# Reading a minibinder interface on a GIY-YIG nuclease family protein

The target is a GIY-YIG nuclease family protein from Bacteroidaceae, or possibly one domain of it: MFDLLNKYPNNGSFEFKSTDSLSNVCNAPKNKSGVYIVYAVKGHTKYLIYIGCSGLEDNGEIKLRKGGMCGRLVNGKQFEKARKHSWSNKVIEKSLDNLVIEWWDTEDDFPEIVEFCLILEYILVNKRLSEWNTILSLKESLRSQCENFIQDNNIQALMN

The starting design is a 78-residue minibinder: SERKRELKALVDRVIEVLQELAEEYVIDLEVDGDGGPSPNTLYTVRPRPLEEDDEELKRESRKDVVKFWKKFFPDVLN

This is the structural model for those sequences.
Amino acid sequence: MFDLLNKYPNNGSFEFKSTDSLSNVCNAPKNKSGVYIVYAVKGHTKYLIYIGCSGLEDNGEIKLRKGGMCGRLVNGKQFEKARKHSWSNKVIEKSLDNLVIEWWDTEDDFPEIVEFCLILEYILVNKRLSEWNTILSLKESLRSQCENFIQDNNIQALMN
Amino acid sequence: SERKRELKALVDRVIEVLQELAEEYVIDLEVDGDGGPSPNTLYTVRPRPLEEDDEELKRESRKDVVKFWKKFFPDVLN
């Protein structure tokens, strides 16, 4: 779906059911930064519900989170609690069969920039925010690098 | 150049789409960074509360869309 992500060969996916231990099923790297996309599955429908990242910019560099992408997914907060707790409740609340999580190691690219571009593409195509994304943000310190990233990856061609 | 023309087309399309979103979303330039390690957010899009269903606030969001993208890509739009 997102052609931008084709440049990142280190990627994977896993499923999460409300009865799973997120830490047991998460196969994202523990020592890499990057982005992830969450799909909700209900019956014959699979739809993108969330886009996120791990590895925030700090003083011009990517700061590896403790536990990498896996640590961010399992222990990161969403809906006021760590995902290992809050995602089970959301799967039940929304009567979902499961979630599917896809992740990409974004290498030397800032995860926040890649995340911003993914959320922006989603908005431009779907004319709304994804259900679990309530903010599109990018800090000013990344502006020039984001501009270069968009141009270097030919993202502007998507809008022809 | 061709890349500049393509980038301008992208930015024009983004402005158009985000201005349409101002009906349902608050679009706010330079949101403060109180809540995290980043002190500055270049721009935020969040769902518009029912109490802010007001044409003047929607117009402010539309203006902020234009300001943001002119600031972000000054060489393309200026």

The target site combines a helical face, carrying the hydrophobic F116, L120, I123 and L124, with a strand running from L136 to K139. The binder's two helices lie against the target's helices, while its second strand approaches that strand. Residues numbered above 100 belong to the target, and the rest are the binder's unless stated otherwise.

All structures and changes in binding here are computed by a model, not measured. Each variant is made from the running best, initially the starting design, and compared with it.

## V45L

What does a longer side chain do in the binder's second strand? V45L scores far above the start and becomes the running best. V45 touches L129, whereas L45 rests against I135 and forms backbone hydrogen bonds with I135 and L136. P39 also gains hydrogen bonding to S141, though L7 and Y43 lose contacts. Leucine probably helps the binder's strand settle into pairing with the target's.

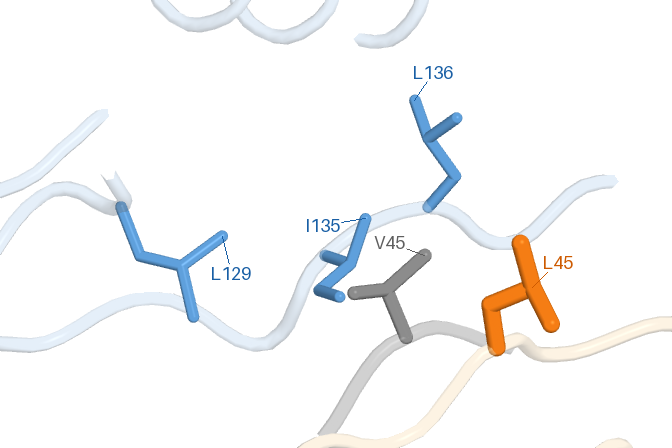
V45L beside L129, I135 and L136, with the old side chain gray, the new one orange and target residues blue. Dashes in these pictures mark polar contacts in a single prediction; the text counts only contacts that most of the models share.

## L10Y and L21M

What happens when two leucines in the first helix are replaced? Together, L10Y and L21M are predicted to boost binding, and both are carried forward. Y10 keeps leucine's contacts with Q156 and M159 and also reaches L120, I150 and I155, suggesting that its ring covers more hydrophobic surface. Position 21 shifts from L129 to K127 and R128. This variant cannot divide the credit between the edits.

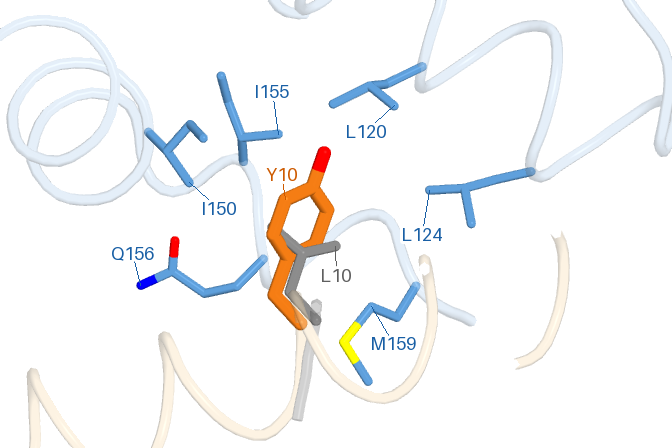
L10Y among target residues L120, L124, I150, I155, Q156 and M159.

## L42R and Y43F

How does the second strand respond to gaining a charge and losing a hydroxyl? With L42R and Y43F, predicted affinity is much lower, so neither is kept. L42 lies along S137, L138 and K139, but R42 retains only S137. Y43 hydrogen bonds to E140 and the L138 backbone, while F43 pairs with L136 instead, and P39 lets go of S141. The strand pairing appears to shift, and either edit could be responsible.

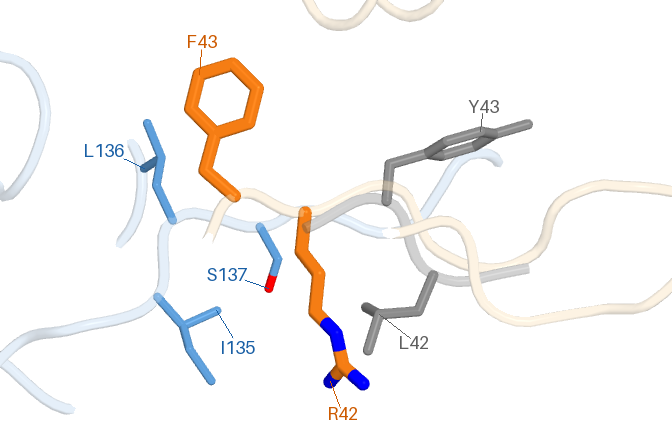
L42R and Y43F near target I135, L136 and S137, with the old binder laid onto the new pose.

## Y10T

What follows from a small polar residue at position 10? Y10T scores far below the running best. Tyrosine spans a patch that includes L120, I150 and I155, while threonine only grazes M159. Hydrogen bonds from P39 and T41 disappear too. Threonine seems too short for this patch, and it is also less suited to a helix.

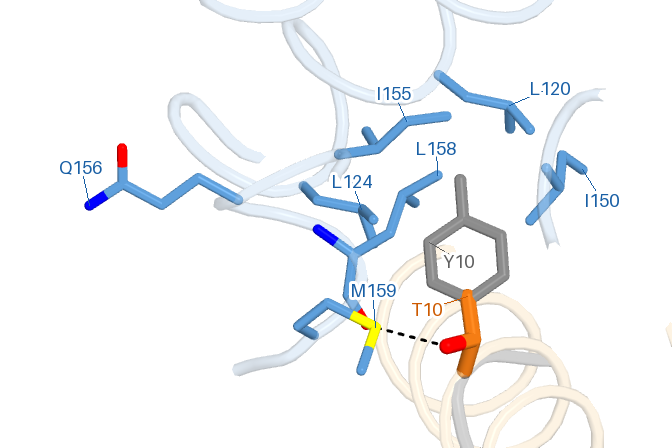
Y10T with target residues including L120, I150, I155 and M159.

## A9E

Does a negative charge at position 9 matter? A9E is predicted to be harmless, but brings no gain and is not kept. Neither residue at this helix position makes lasting contact with the target, which probably explains the tolerance.

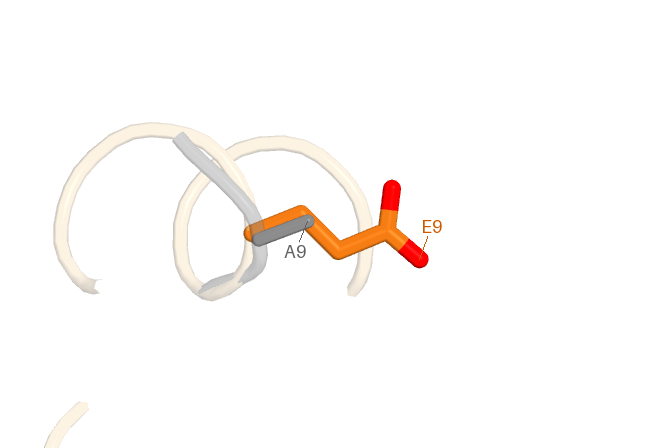
A9E, with no target residue close enough to draw.

## M21D

How does aspartate fare beside the target's K127 and R128? M21D is predicted to diminish binding sharply. Methionine touches both, whereas aspartate meets only K127, and the contacts of Y25 with R128 and R13 with M159 are lost. Lysine and arginine have long hydrocarbon stems, and lying along them may matter more here than offering an opposite charge.

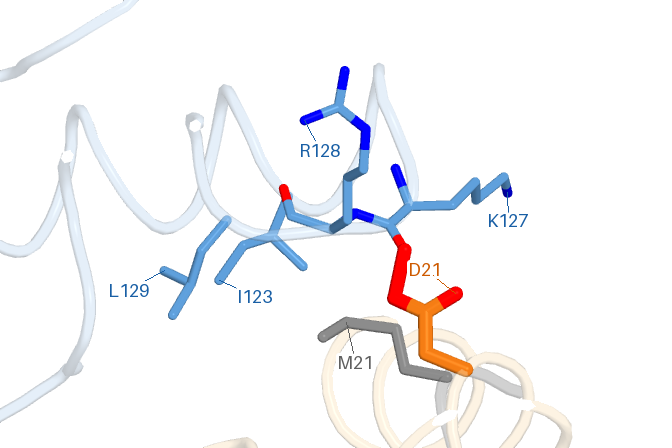
M21D beside target I123, K127, R128 and L129.

## M21F

What about an aromatic ring at the same position? M21F scores below the running best, so methionine stays. Phenylalanine keeps K127 and R128 and adds I123 and L129, but Y25 loses R128 and L45 loses its packing against L136. A rigid ring may disturb neighbors that flexible methionine accommodates.

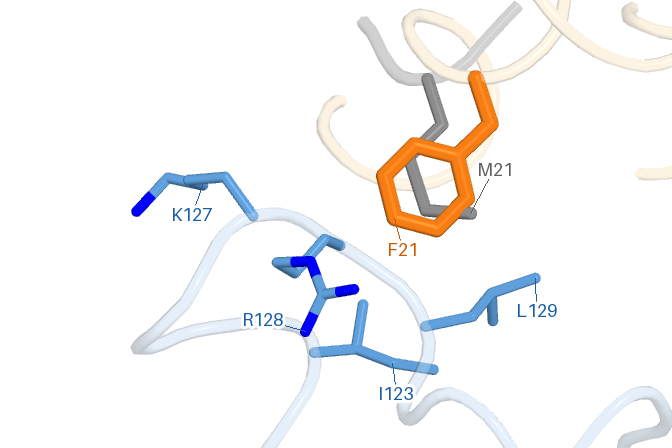
M21F beside target I123, K127, R128 and L129.

## N40Y and P74Q

What comes of editing two loops at once? The combination of N40Y and P74Q is predicted to be harmful and is dropped. Position 40 skims K139 either way, with tyrosine also brushing the target's N59. Q74 gives up proline's faint contact with R143, and L18 parts from I123, while V14 and F73 gain contacts. These mixed changes neither explain the result clearly nor single out an edit.

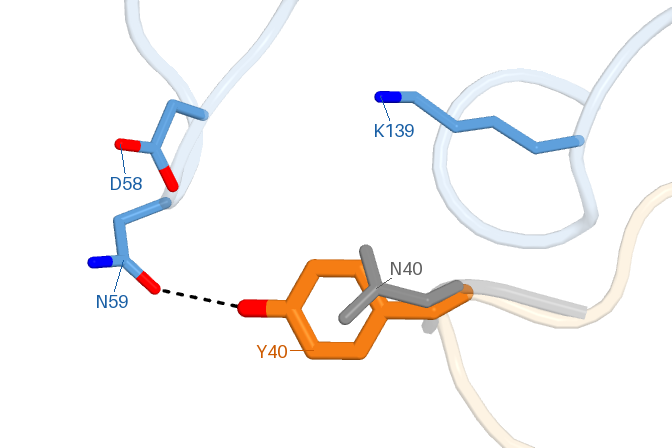
N40Y near the target's D58, N59 and K139.

## T44S

Does the methyl group of T44 make a difference? T44S scores about level with the running best, which keeps threonine. Both residues touch I135 and S137, so the methyl appears dispensable, even though L45 loses its packing against L136.

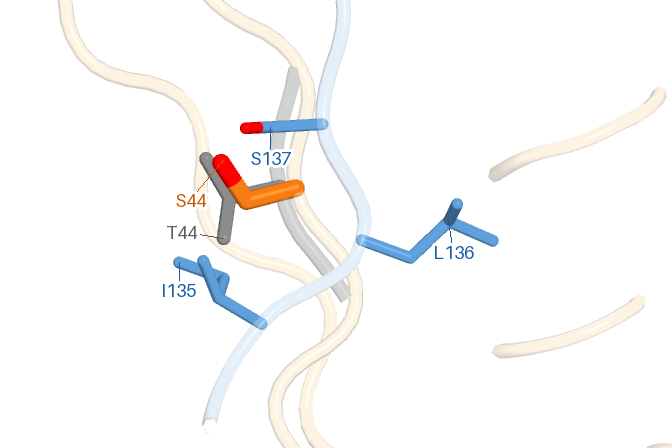
T44S alongside target I135, L136 and S137.

## R13L and Y25L

What do leucines do at positions 13 and 25? R13L and Y25L leave predicted affinity about the same and are not adopted. L13 removes a positive charge near K127 and trades M159 for L124, while L25 loses tyrosine's contact with R128. A gain and a loss may cancel, or both edits may matter little.

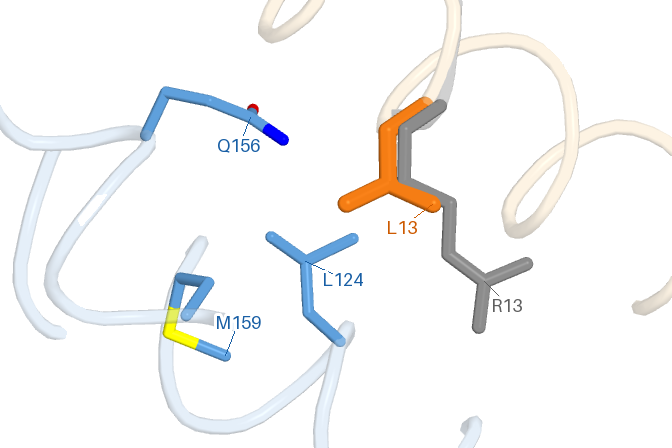
R13L near target L124, Q156 and M159.

## R46L

How does leucine compare with arginine next to the target's I135? R46L is predicted to diminish binding, and arginine stays. Both side chains rest against I135 from the second strand, so the contacts do not explain the difference.

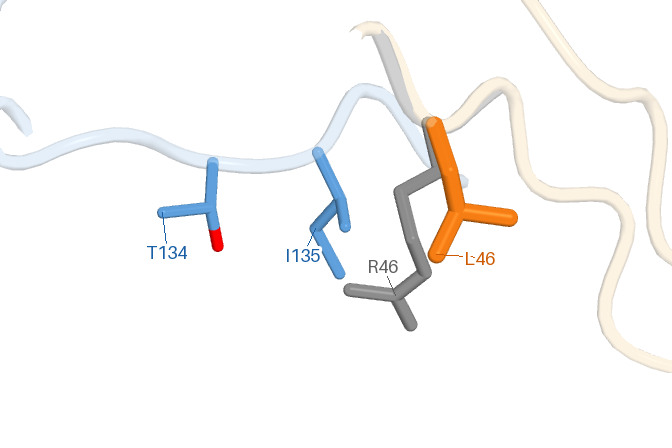
R46L beside target T134 and I135.

## P39H

What happens when the loop proline at position 39 becomes histidine? P39H scores about the same as the running best and is not kept. Histidine loses proline's backbone hydrogen bonds to S141, but neighboring N40 picks up a hydrogen bond to that residue, which may compensate.

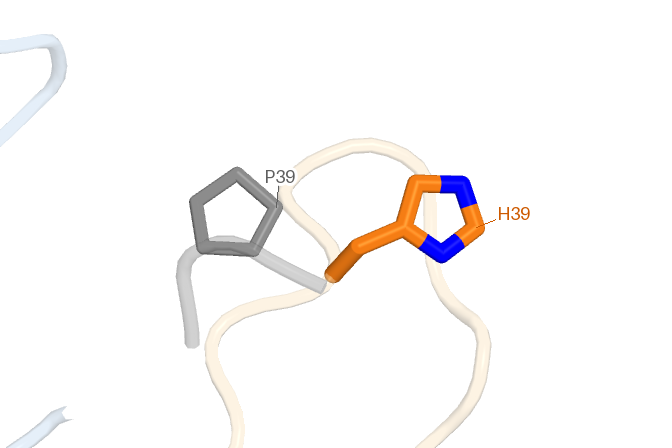
P39H, with the old binder laid onto the new pose and no target residue near enough to draw.

## Y43W

How does a larger ring fare at position 43? Y43W is predicted to be very harmful. Tryptophan reaches F116 and L136 but gives up tyrosine's hydrogen bond to E140 and backbone pairing with L138. P39 also loses its backbone pairing with S141. The variant containing Y43F loses these bonds too, suggesting that tyrosine's size and hydroxyl help align the strand.

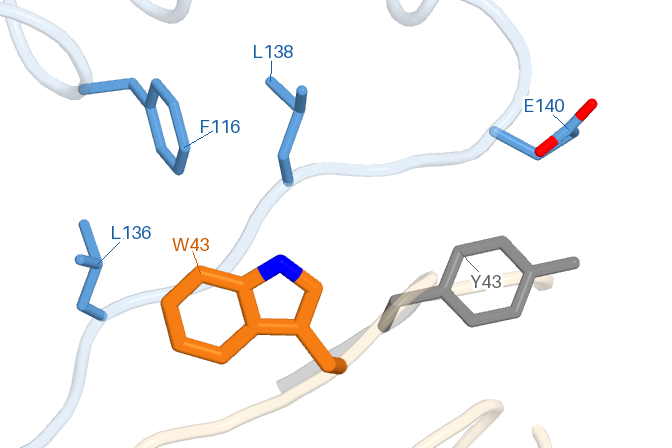
Y43W among target F116, L136, L138 and E140.

## S38D

What does an acidic residue do near the target's E140? S38D is predicted to be harmless, and the running best is unchanged. Serine and aspartate both only brush E140 from this loop, perhaps too loosely for repulsion to matter.

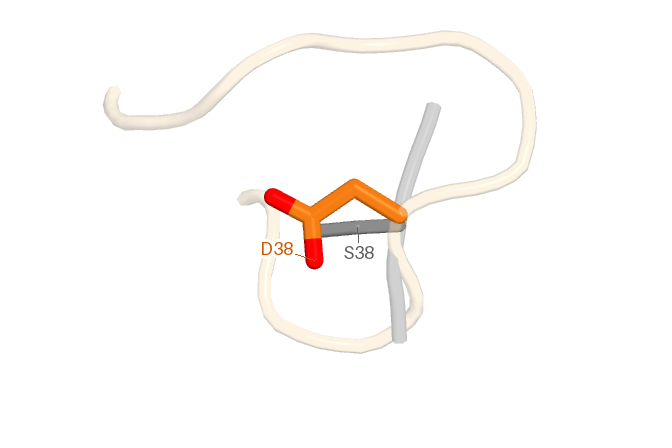
S38D, with no target residue close enough to draw.

## F72V

What follows from a smaller side chain at the end of the second helix? With F72V, predicted affinity is higher, and this variant becomes the running best. Valine keeps the contact with L138, and a backbone hydrogen bond to R143 replaces the ring's packing there. F68 now reaches L136, and F73 meets C146 and I150. Removing bulk may let these neighbors settle closer.

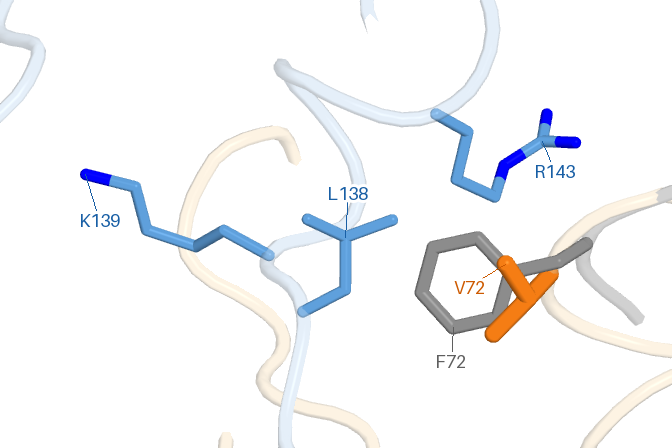
F72V beside target L138, K139 and R143.

## E6Q and W69F

What does a conservative edit in each helix do? E6Q with W69F scores roughly level with the running best, and neither is carried forward. Position 6 touches Q156 either way. W69 lies against F116 and L120, whereas F69 only grazes L120 and L136. F73 gains contact with F116, possibly making up for the smaller ring.

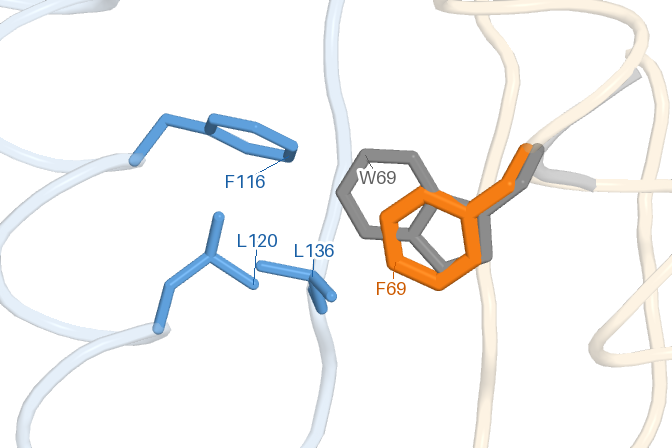
W69F near target F116, L120 and L136.

## Y10I

How does a branched hydrophobic residue compare with tyrosine at position 10? Y10I scores below the running best. Isoleucine retains Q156 and M159, much like the original leucine, but misses L120, L124, I150 and I155. Taken with Y10T, this suggests that the position rewards reach as well as hydrophobic character.

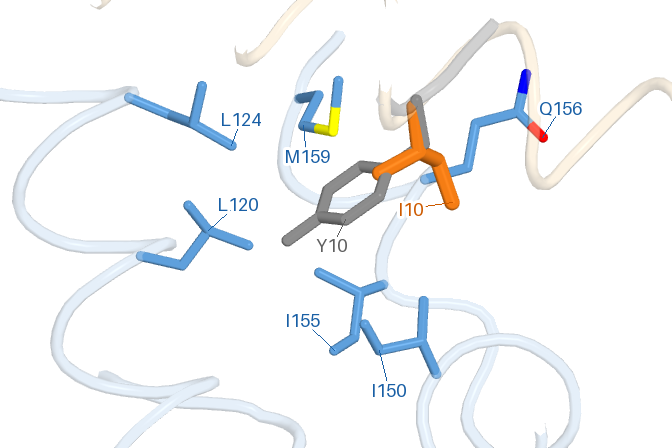
Y10I among target L120, L124, I150, I155, Q156 and M159.

## F68I

What happens when isoleucine replaces the ring at position 68? F68I is predicted to diminish binding and is not kept. From the second helix, phenylalanine touches F116 and L136, while isoleucine makes no lasting contact. Y10, L18 and L45 also lose contacts, so the ring may help seat the wider interface.

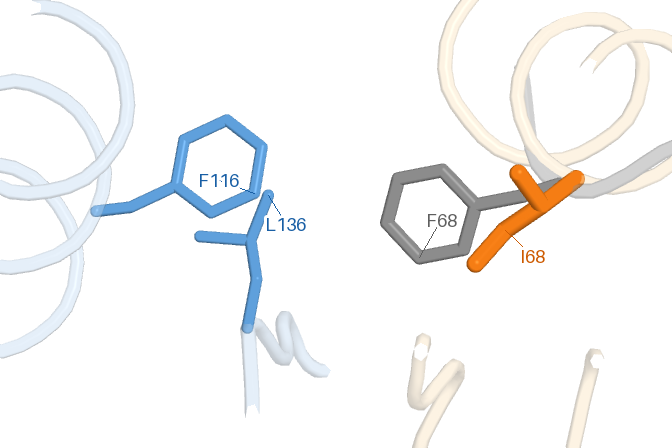
F68I beside target F116 and L136.

## The resulting design and its interface

The best design overall carries V45L, L10Y, L21M and F72V. It scores far above the start, and its interface is predicted with confidence.

Its sequence is: SERKRELKAYVDRVIEVLQEMAEEYVIDLEVDGDGGPSPNTLYTLRPRPLEEDDEELKRESRKDVVKFWKKVFPDVLN

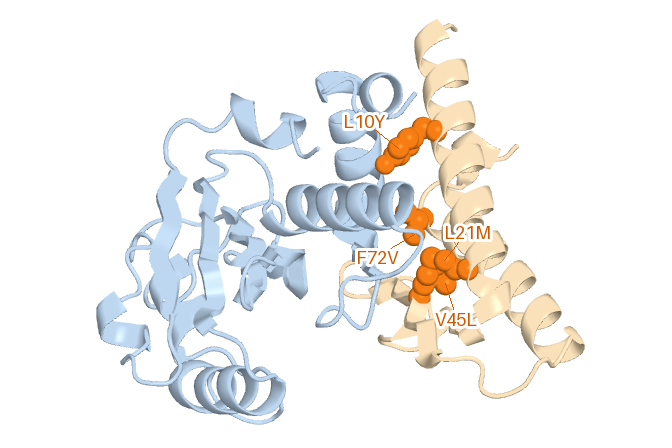
The final complex, with the target pale blue, the binder pale orange and side chains that differ from the start as orange spheres.

The predictions favor a binder that pairs with the target's strand while covering its hydrophobic helical face. Along the strand, they favor leucine at 45, bonded to the L136 backbone, and tyrosine at 43, bonded to L138 and E140. Arginine is preferred to leucine at 46, for reasons that remain unclear.

In the helices, they favor a long aromatic side chain at 10, flexible methionine at 21 beside K127 and R128, a ring at 68 against F116 and L136, and compact valine at 72. Positions 9, 38, 39 and 44 tolerate the edits tried. The choices predicted to weaken binding, and so to avoid, include smaller side chains at 10 or 68, aspartate or a rigid ring at 21, tryptophan at 43 and a bulky ring at 72.